# An antibody Fv against a Variovorax DUF1488 family protein

The target was a DUF1488 family protein from Variovorax.

Target sequence: MRSRTPNPIPYRGFDILIQVDRAGDRIFGHADVFANDEFKARLSVGSTRRRTREIRDRLRCLAKSKVDVWALAGPSGAARPH

Starting Fv, numbered sequentially along each chain: VH: EVQLQESGPSLVKPSQTLSLTCSVTGDSIAAEMASWIRKFPGNKLEYMGYIAYGGFKYYHPSLKSRISITRDTSKNQHYLQLSSVTTEDTATYYCANTNLDYWGEGTLVTVSA VL: DIVLTQSPATLSVTPGDSVSLSCRASQSVSFMLHWYQQKSHESPRLLIKYVEFLESGIPSRFSGSGSGTDFTLSINSVETEDFGMYFCQQSRSMPLTFGGGTKLEIK

Folding the sequences together gives this model.
């Protein structure tokens, strides 16, 4: 039995899709971040943590932090030179 | 229990659009999210992209200007379109789930004048 | 793109031999490294996910190890049904990438 469709998480004009997979006693996952349906980045984690929810929470936090950095740098993602 | 099967023309002329269908049986989730992969002559595998729940899509950057991945969940089908093909697009095309643990049988598409 | 380099390109063995196939990544993929087998005229089959975890139905003679950039697929006592192509694949970063493959052949 395979789990299940991930629900997108909207955040500051981005959408975050989290997938988690179990293997043995470990949990692995990634978050894919989109802006206006355009793929921006994948963030990935692996852990010996047992609960799927804890890994989802970590991925959600990491993805939101990445979005926050982009929001600071501006729409194009270009950094100030100095 | 989950089966994926690619279908479409086996021969396409240069400059045309390659169009393939992936039919999914045995799992409605696999009908909503899919990947496309191709294997070139010489055994090189290339991940082409995916469509995810909600219609979110990833395309390989080298294909982004020419590729479209879509789906029809009422038919349990996913679609690949690759425009402006050349002989370098000759490959065996596979559909798979997004985790790449269920693959279709593959279909060879030859691009030739 | 993360490049996965597999070696050797071809490995000729007699059934009963034990072998190791190498996969090296151009940058760390952490534990997001998977192994596939593809026999002639078949689709790729997932053997091992996340470096070391065998998929259901895969014989225990297959094992995987490594982390970061260096990974190994081992087959203890090769059987005749094991001949074919072996690919590593990383899921750490997009685009997903595959290694160039190792052909395991008789002799």
């Amino acid at each position: 039995m395979r789990s299940r469709t991930p629900n997108p998480i909207p955040y500051r004009g981005f959408d975050i899709l989290i997938q988690v997979d179990r293997a043995g006693d470990r949990i692995f996952g990634h978050a894919d971040v989109f802006a206006n349906d355009e793929f921006k980045a994948r963030l990935s984690v692996g852990s010996t943590r047992r609960r799927t929810r804890e890994i989802r929470d970590r991925l959600r936090c990491l993805a939101k932090s990445k979005v926050d950095v982009w929001a600071l740098a501006g729409p194009s993602g270009a950094a100030r030179p100095h | 229990e989950v089966q994926l099967q690619e279908s479409g023309p086996s021969l396409v002329k240069p400059s045309q659009t390659l169009s393939l269908t992936c039919s999914v049986t045995g799992d409605s989730i696999a009908a909503e999210m899919a990947s496309w992969i191709r294997k070139f002559p010489g055994n090189k595998l290339e991940y082409m992209g995916y469509i995810a729940y909600g219609g979110f899509k990833y395309y390989h950057p080298s294909l982004k200007s020419r590729i479209s991945i879509t789906r029809d969940t009422s038919k349990n089908q996913h679609y690949l379109q690759l425009s402006s093909v050349t002989t370098e697009d000759t490959a065996t095309y596979y559909c798979a789930n997004t985790n790449l643990d269920y693959w279709g049988e593959g279909t060879l598409v030859t691009v030739s004048a | 793109d993360i490049v996965l380099t597999q070696s050797p390109a071809t490995l000729s063995v007699t059934p009963g031999d034990s072998v190791s196939l190498s996969c090296r990544a151009s940058q760390s993929v952490s534990f997001m490294l998977h192994w596939y087998q593809q026999k002639s005229h078949e689709s790729p089959r997932l053997l091992i996910k996340y470096v070391e975890f065998l998929e259901s139905g895969i014989p225990s003679r297959f094992s995987g190890s490594g982390s970061g950039t260096d990974f190994t697929l081992s087959i203890n006592s090769v059987e005749t049904e094991d001949f074919g192509m072996y690919f590593c694949q990383q899921s750490r970063s997009m685009p997903l990438t595959f290694g160039g493959g190792t052909k395991l052949e008789i002799k």

No binding was measured; every structure and outcome here came from computational prediction.

## VH CDR-H2 and the region around VL CDR-L2

The first mutant was VH Y58L, in CDR-H2, where the tyrosine had packed against target F39. Next to the starting design, the first incumbent, it was predicted to bind far worse. The model could not place it on the target with confidence, so no new contacts could be read. A plausible inference was that leucine, although hydrophobic, could not replace a flat ring against a phenylalanine.

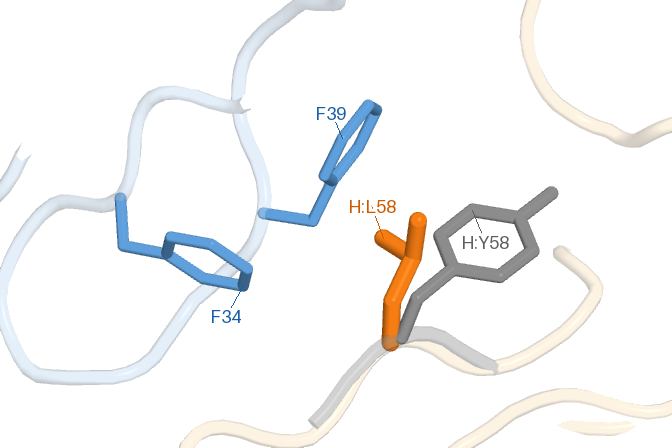
VH Y58L laid onto the incumbent's pose near target F34 and F39, with the old side chain gray, the new one orange and target residues blue. Each close-up shows one of several predicted models, with close polar atoms joined by dashes; some don't hold up in repeat predictions, and the text doesn't count them.

VL Y50N changed a CDR-L2 tyrosine that lay against target D21 and F28. Predicted affinity after this change stood below that of the incumbent. The asparagine still touched F28 but lost D21, and nearby VL F53 also lost its contact with F28. New contacts elsewhere, including a hydrogen bond from VH N99 to target Q19, did not compensate. The small amide probably left this patch poorly filled.

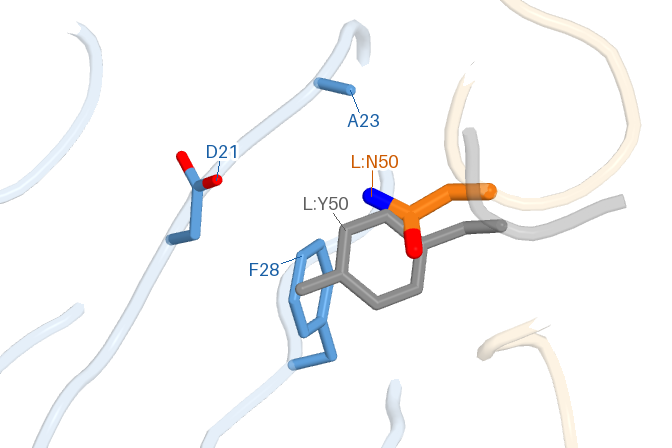
VL Y50N with target D21, A23 and F28.

The next mutant combined VH I29L + VH D101N + VL K49L. VH I29 had only grazed target T5, VH D101 had no stable contact, and the framework residue VL K49 had formed a salt bridge with target D21. With these changes, predicted affinity fell sharply, and no reliable pose emerged. Leucine cannot pair with a carboxylate, which made VL K49L the natural suspect, but this mutant could not separate the three effects.

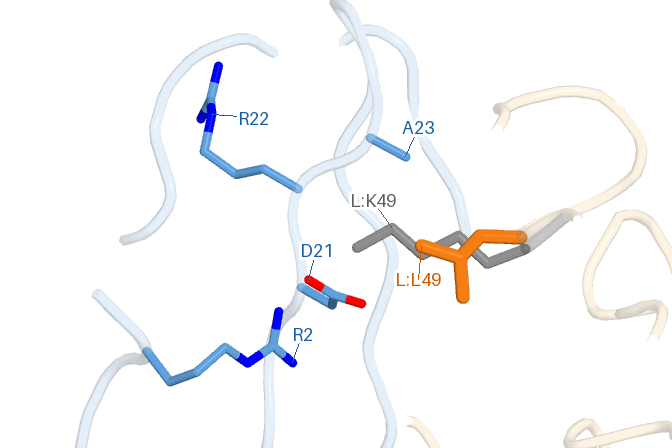
VL K49L laid onto the incumbent's pose, with target R2, D21, R22 and A23.

VL Y50L put an aliphatic side chain in place of the ring beside target D21 and F28. Compared with the incumbent, this mutant was predicted to bind worse. The leucine packed against target R26 and F28 and made a backbone hydrogen bond with R26, but D21 was lost, and VL F53 again came away from F28. Hydrophobicity alone seemed insufficient at a site with both an acidic and an aromatic neighbour.

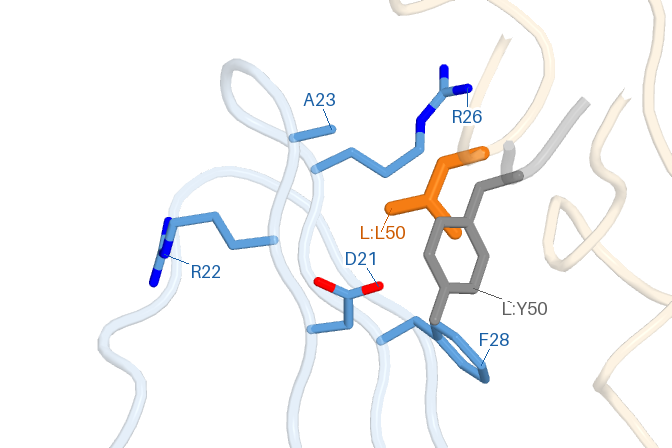
VL Y50L with target D21, A23, R26 and F28.

VL Y50H offered target D21 and F28 a smaller, polar ring instead of the tyrosine. Affinity after this change was computed to lie below the incumbent's. The histidine hydrogen-bonded to D21, packed against target A23 and F28, and made a backbone hydrogen bond with R26, so its own contacts did not explain the decline. As with asparagine and leucine, however, VL F53 lost F28. The tyrosine's size and shape may have kept the surrounding residues seated.

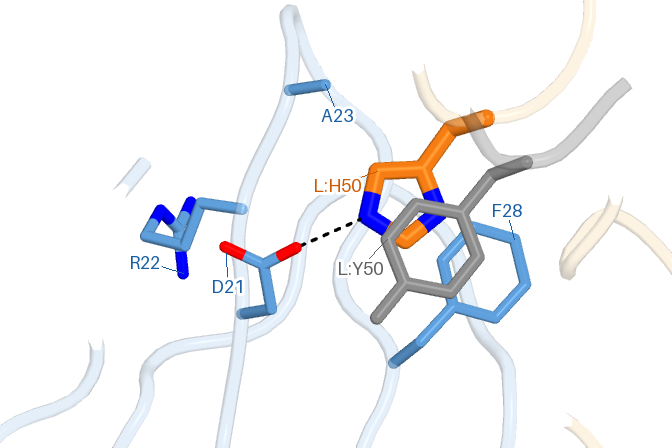
VL Y50H with target D21, R22, A23 and F28.

VH Y58D placed a carboxylate where the tyrosine had met target F39. With it, modelled affinity dropped steeply, and the complex had no dependable pose. Aspartate is short, charged and costly to remove from water, so it was probably a poor partner for a phenyl ring. Like leucine, it lacked an aromatic face.

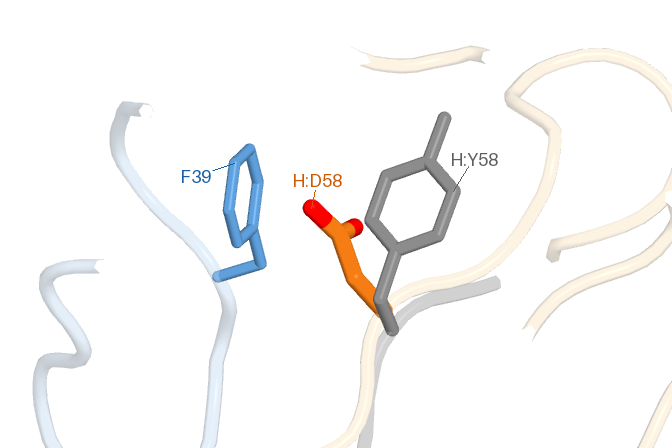
VH Y58D laid onto the incumbent's pose, with target F39.

## VL CDR-L3, VL CDR-L1 and the VH loops

VL R92L changed a CDR-L3 arginine whose contact with the target was a backbone hydrogen bond with S44. Next to the incumbent, the mutant was predicted to bind better. The leucine kept that bond, and VH M33 gained a contact with target T5. These contacts hardly explained the gain, although removing a positive charge near target R42 might have eased repulsion. VL R92L was carried forward in the new incumbent.

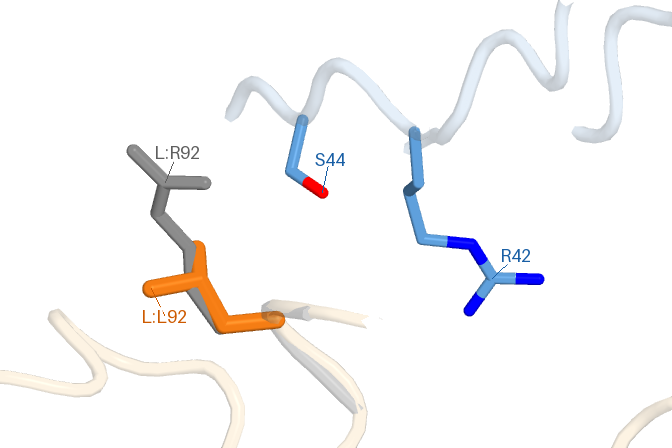
VL R92L with target R42 and S44.

VH Y58F removed only the hydroxyl from the ring that rested on target F39. Predicted affinity stood about level with that of the incumbent. The phenylalanine packed against F39 as the tyrosine had. Read alongside the leucine and aspartate mutants, this suggested that the ring mattered and the hydroxyl was dispensable. The incumbent kept its tyrosine.

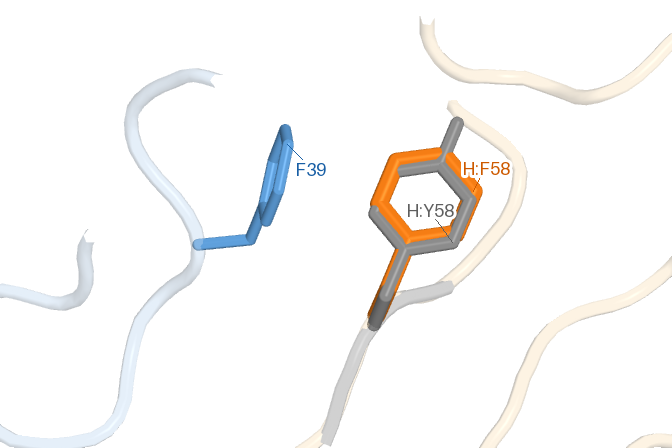
VH Y58F with target F39.

In VH Y53W + VH Y102S + VL L92I, the old residues had different roles. VH Y53 had packed against target P8, VH Y102 in CDR-H3 had no lasting contact, and VL L92 held the backbone bond with target S44. With this set, computed affinity stayed about where it was. The tryptophan reached target T5 as well as P8, while VH M33 lost T5. The serine made no stable contact, and the isoleucine preserved the S44 bond, as expected for an interaction made by the main chain. The contact with T5 may simply have changed hands, and none of these changes was kept.

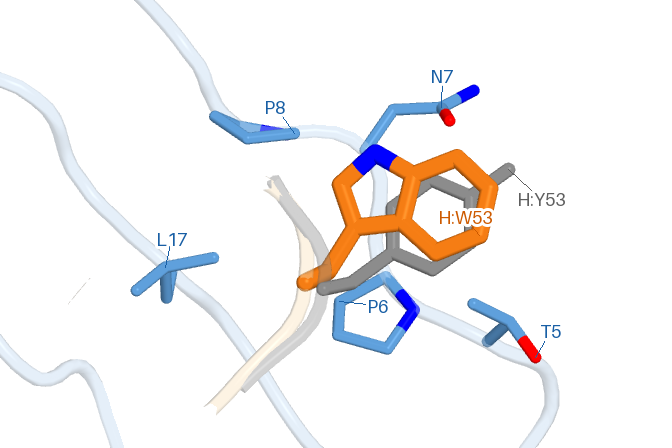
VH Y53W with target T5, P6, N7, P8 and L17.

The next mutant was VH K57R + VH T98G + VL M32R. VH K57 had lightly brushed target F34, D37 and F39, and VH T98 had hydrogen-bonded to target Q19. VL M32, in CDR-L1, had packed against target F28, S44 and V45. Relative to the incumbent, this mutant was predicted to bind better.

VH R57 remained peripheral, and VH G98 gave up the bond with Q19. VL R32 still packed against S44 and now hydrogen-bonded to the backbone of target G29 and V45. Arginine's long side chain ends in a group that donates hydrogen bonds, which suits exposed backbone carbonyls. That was an attractive explanation, but no mutant isolated it, so the credit belonged to the set. All three changes joined VL R92L in the incumbent.

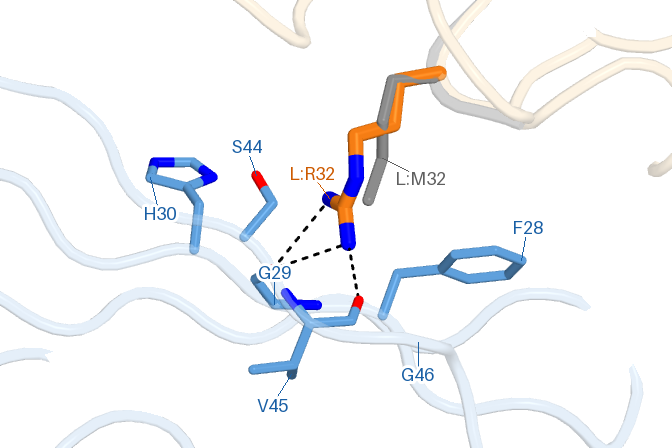
VL M32R with target F28, G29, H30, S44, V45 and G46.

VH F56L + VH R57K + VH Y58F altered consecutive CDR-H2 residues. VH F56 had lain against target P8, D15, L17, F34 and D37, VH R57 had skimmed F34, D37 and F39, and VH Y58 had packed on F39. Affinity after these changes was predicted to be roughly level with the incumbent's. The leucine kept the old contacts apart from L17, the lysine stayed marginal, and the phenylalanine held F39. In this combination, VH position 56 apparently needed hydrophobic bulk more than a ring. The incumbent was retained.

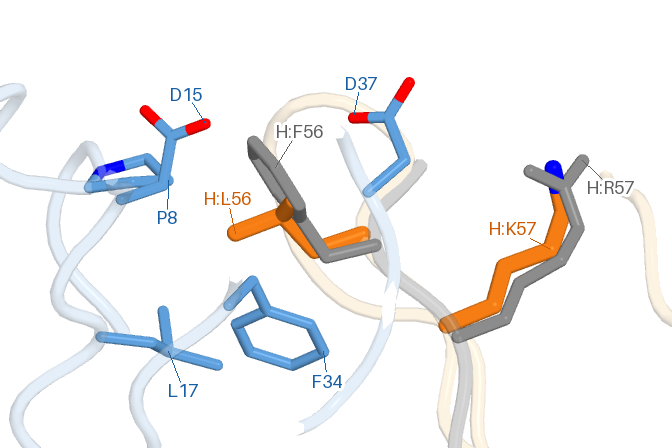
VH F56L + VH R57K with target P8, D15, L17, F34 and D37.

## The contacts of VL 49 and 50, and VH CDR-H3

VL K49S shortened a lysine that, in the incumbent, formed a salt bridge with target D21, hydrogen-bonded to the backbone of R22 and packed against A23. With this change, predicted affinity fell a long way, and no trustworthy pose was found. Serine has neither the reach nor the charge of lysine, and probably could not serve this site. This single change strengthened the earlier suspicion about VL K49L, and it showed that a framework residue could be central to a modelled interface.

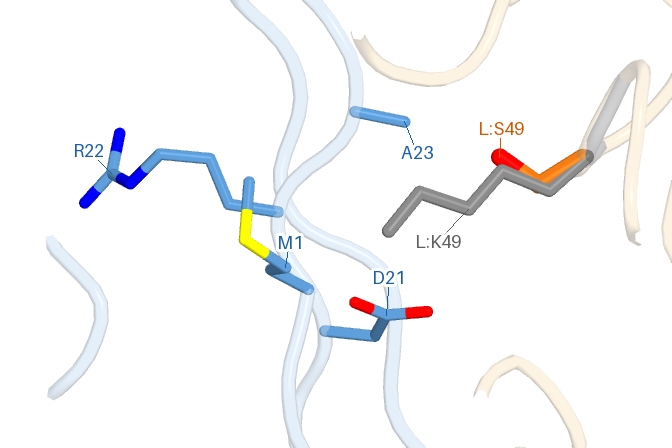
VL K49S laid onto the incumbent's pose, with target M1, D21, R22 and A23.

VH D101G + VH Y102F + VL Y50W came next. In the incumbent, VH D101 just reached target R2, and VH Y102 packed against M1 and R2. VL Y50 hydrogen-bonded to target D21 and packed against D21, A23 and F28. Next to that design, the mutant was predicted to bind far worse.

Neither new VH residue held a stable contact. The tryptophan kept the packing but lost the hydrogen bond to D21. VL K49 also lost its bond to the R22 backbone, and VH Y53 lost target N7. The bulkier ring may have disturbed its neighbours, although the VH changes could also have contributed.

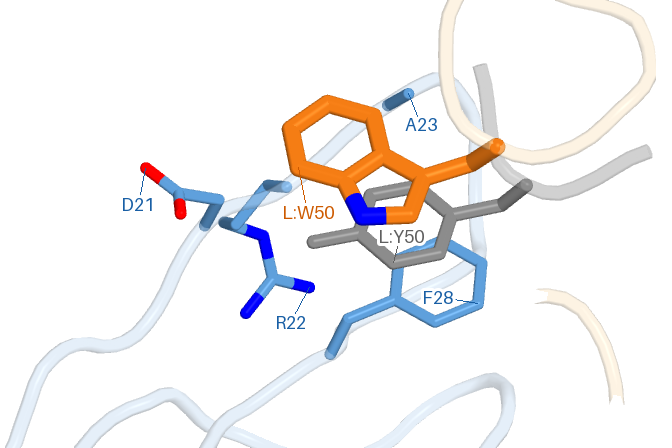
VL Y50W with target D21, R22, A23 and F28.

VH Y102I changed only the tyrosine that lay against target M1 and R2. Modelled affinity after this change stood about level with the incumbent's. The isoleucine made no persistent contact, so packing against the target's N-terminus, which was likely flexible, appeared to be worth little. By inference, loss of that packing was an unlikely cause of the preceding mutant's decline. The change was not adopted.

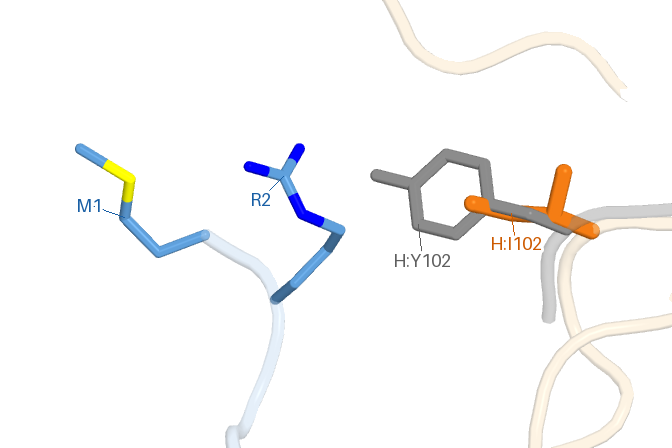
VH Y102I with target M1 and R2.

VL Y50N was then tested in the current incumbent, where the tyrosine bonded to target D21 and packed against D21, A23 and F28. With asparagine, predicted affinity fell steeply. The new residue kept a hydrogen bond to D21 and touched F28, but no longer packed against D21 or A23. VL R32 gained a salt bridge with D21, while VH Y53 lost target N7 and P8. As with histidine, a bond to D21 was not enough. The fit of the whole tyrosine seemed to matter, perhaps by setting how the Fv sat on the target.

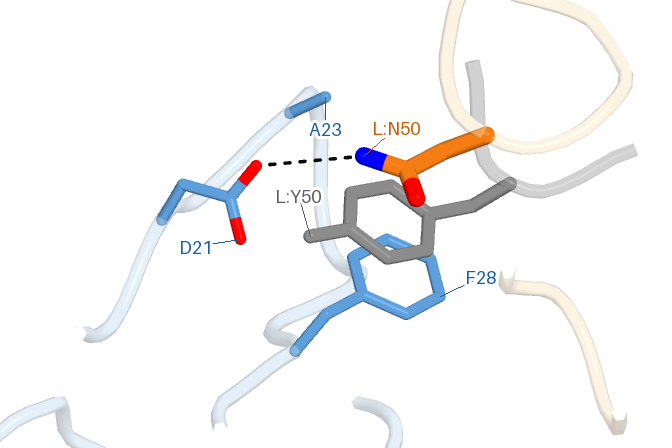
VL Y50N with target D21, A23 and F28.

## VH CDR-H1, VH CDR-H2 and VL CDR-L1

In VH I29A + VH Y53H + VL F31Y, the original VH I29 had no regular contact and VL F31 only grazed target F28. VH Y53 had packed against target T5, N7 and P8 and hydrogen-bonded to N7. Compared with the incumbent, the mutant was predicted to bind about equally well. The histidine kept the bond and packing with N7 but lost T5 and P8, and VL R32 stopped packing against target S44. The alanine and the new tyrosine remained as uninvolved as their predecessors. This edge of the interface seemed tolerant, and the incumbent stood.

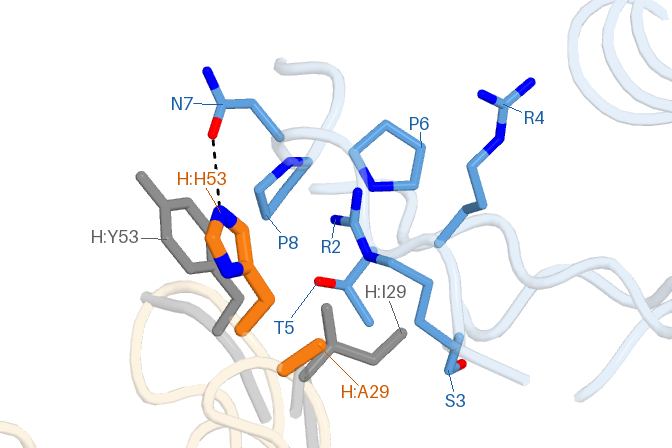
VH Y53H + VH I29A with target residues R2 through P8.

## The interface as a whole

The best design carried VH K57R + VH T98G + VL M32R + VL R92L. It had a confidently modelled interface and was predicted to bind far better than the starting Fv.

Final sequence: VH: EVQLQESGPSLVKPSQTLSLTCSVTGDSIAAEMASWIRKFPGNKLEYMGYIAYGGFRYYHPSLKSRISITRDTSKNQHYLQLSSVTTEDTATYYCANGNLDYWGEGTLVTVSA VL: DIVLTQSPATLSVTPGDSVSLSCRASQSVSFRLHWYQQKSHESPRLLIKYVEFLESGIPSRFSGSGSGTDFTLSINSVETEDFGMYFCQQSLSMPLTFGGGTKLEIK

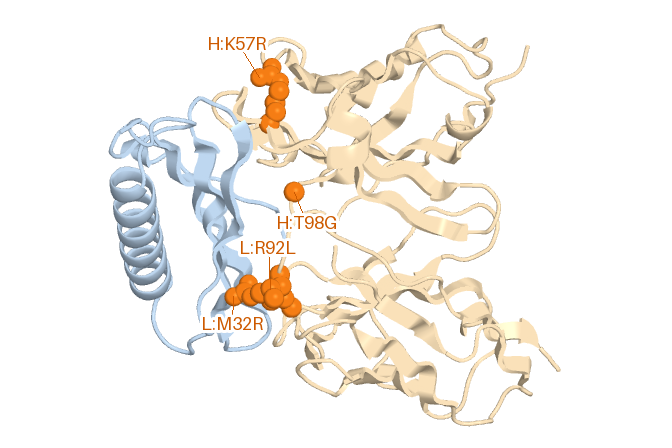
The final complex, with the target pale blue, the binder pale orange and the side chains that differ from the start shown as orange spheres.

The predictions favored a long, positively charged side chain at VL 49, facing target D21, and an aromatic ring at VH 58, against target F39, where tyrosine and phenylalanine served about equally. At VL 50 they favored tyrosine, spanning target D21, A23 and F28, over every replacement tried. They also preferred leucine to arginine at VL 92. Arginine at VL 32, bonding to the backbone of target G29 and V45, was favored as part of a set with VH R57 and VH G98.

VH 102 tolerated change, as did VH 53 and VH 56 within the combinations tested, with a ring kept at 53 and a hydrophobic side chain at 56. VH Y50 against target D32 and F34, VH K64 against E38, VL F53 against the stretch from A23 to F28, and VL S91 and M94 against R42 also held contacts, but were never varied. The changes to avoid, on these predictions, were removing the ring at VH 58, removing the charge and reach at VL 49, and trading the tyrosine at VL 50 for a smaller residue, even one able to hydrogen-bond to target D21.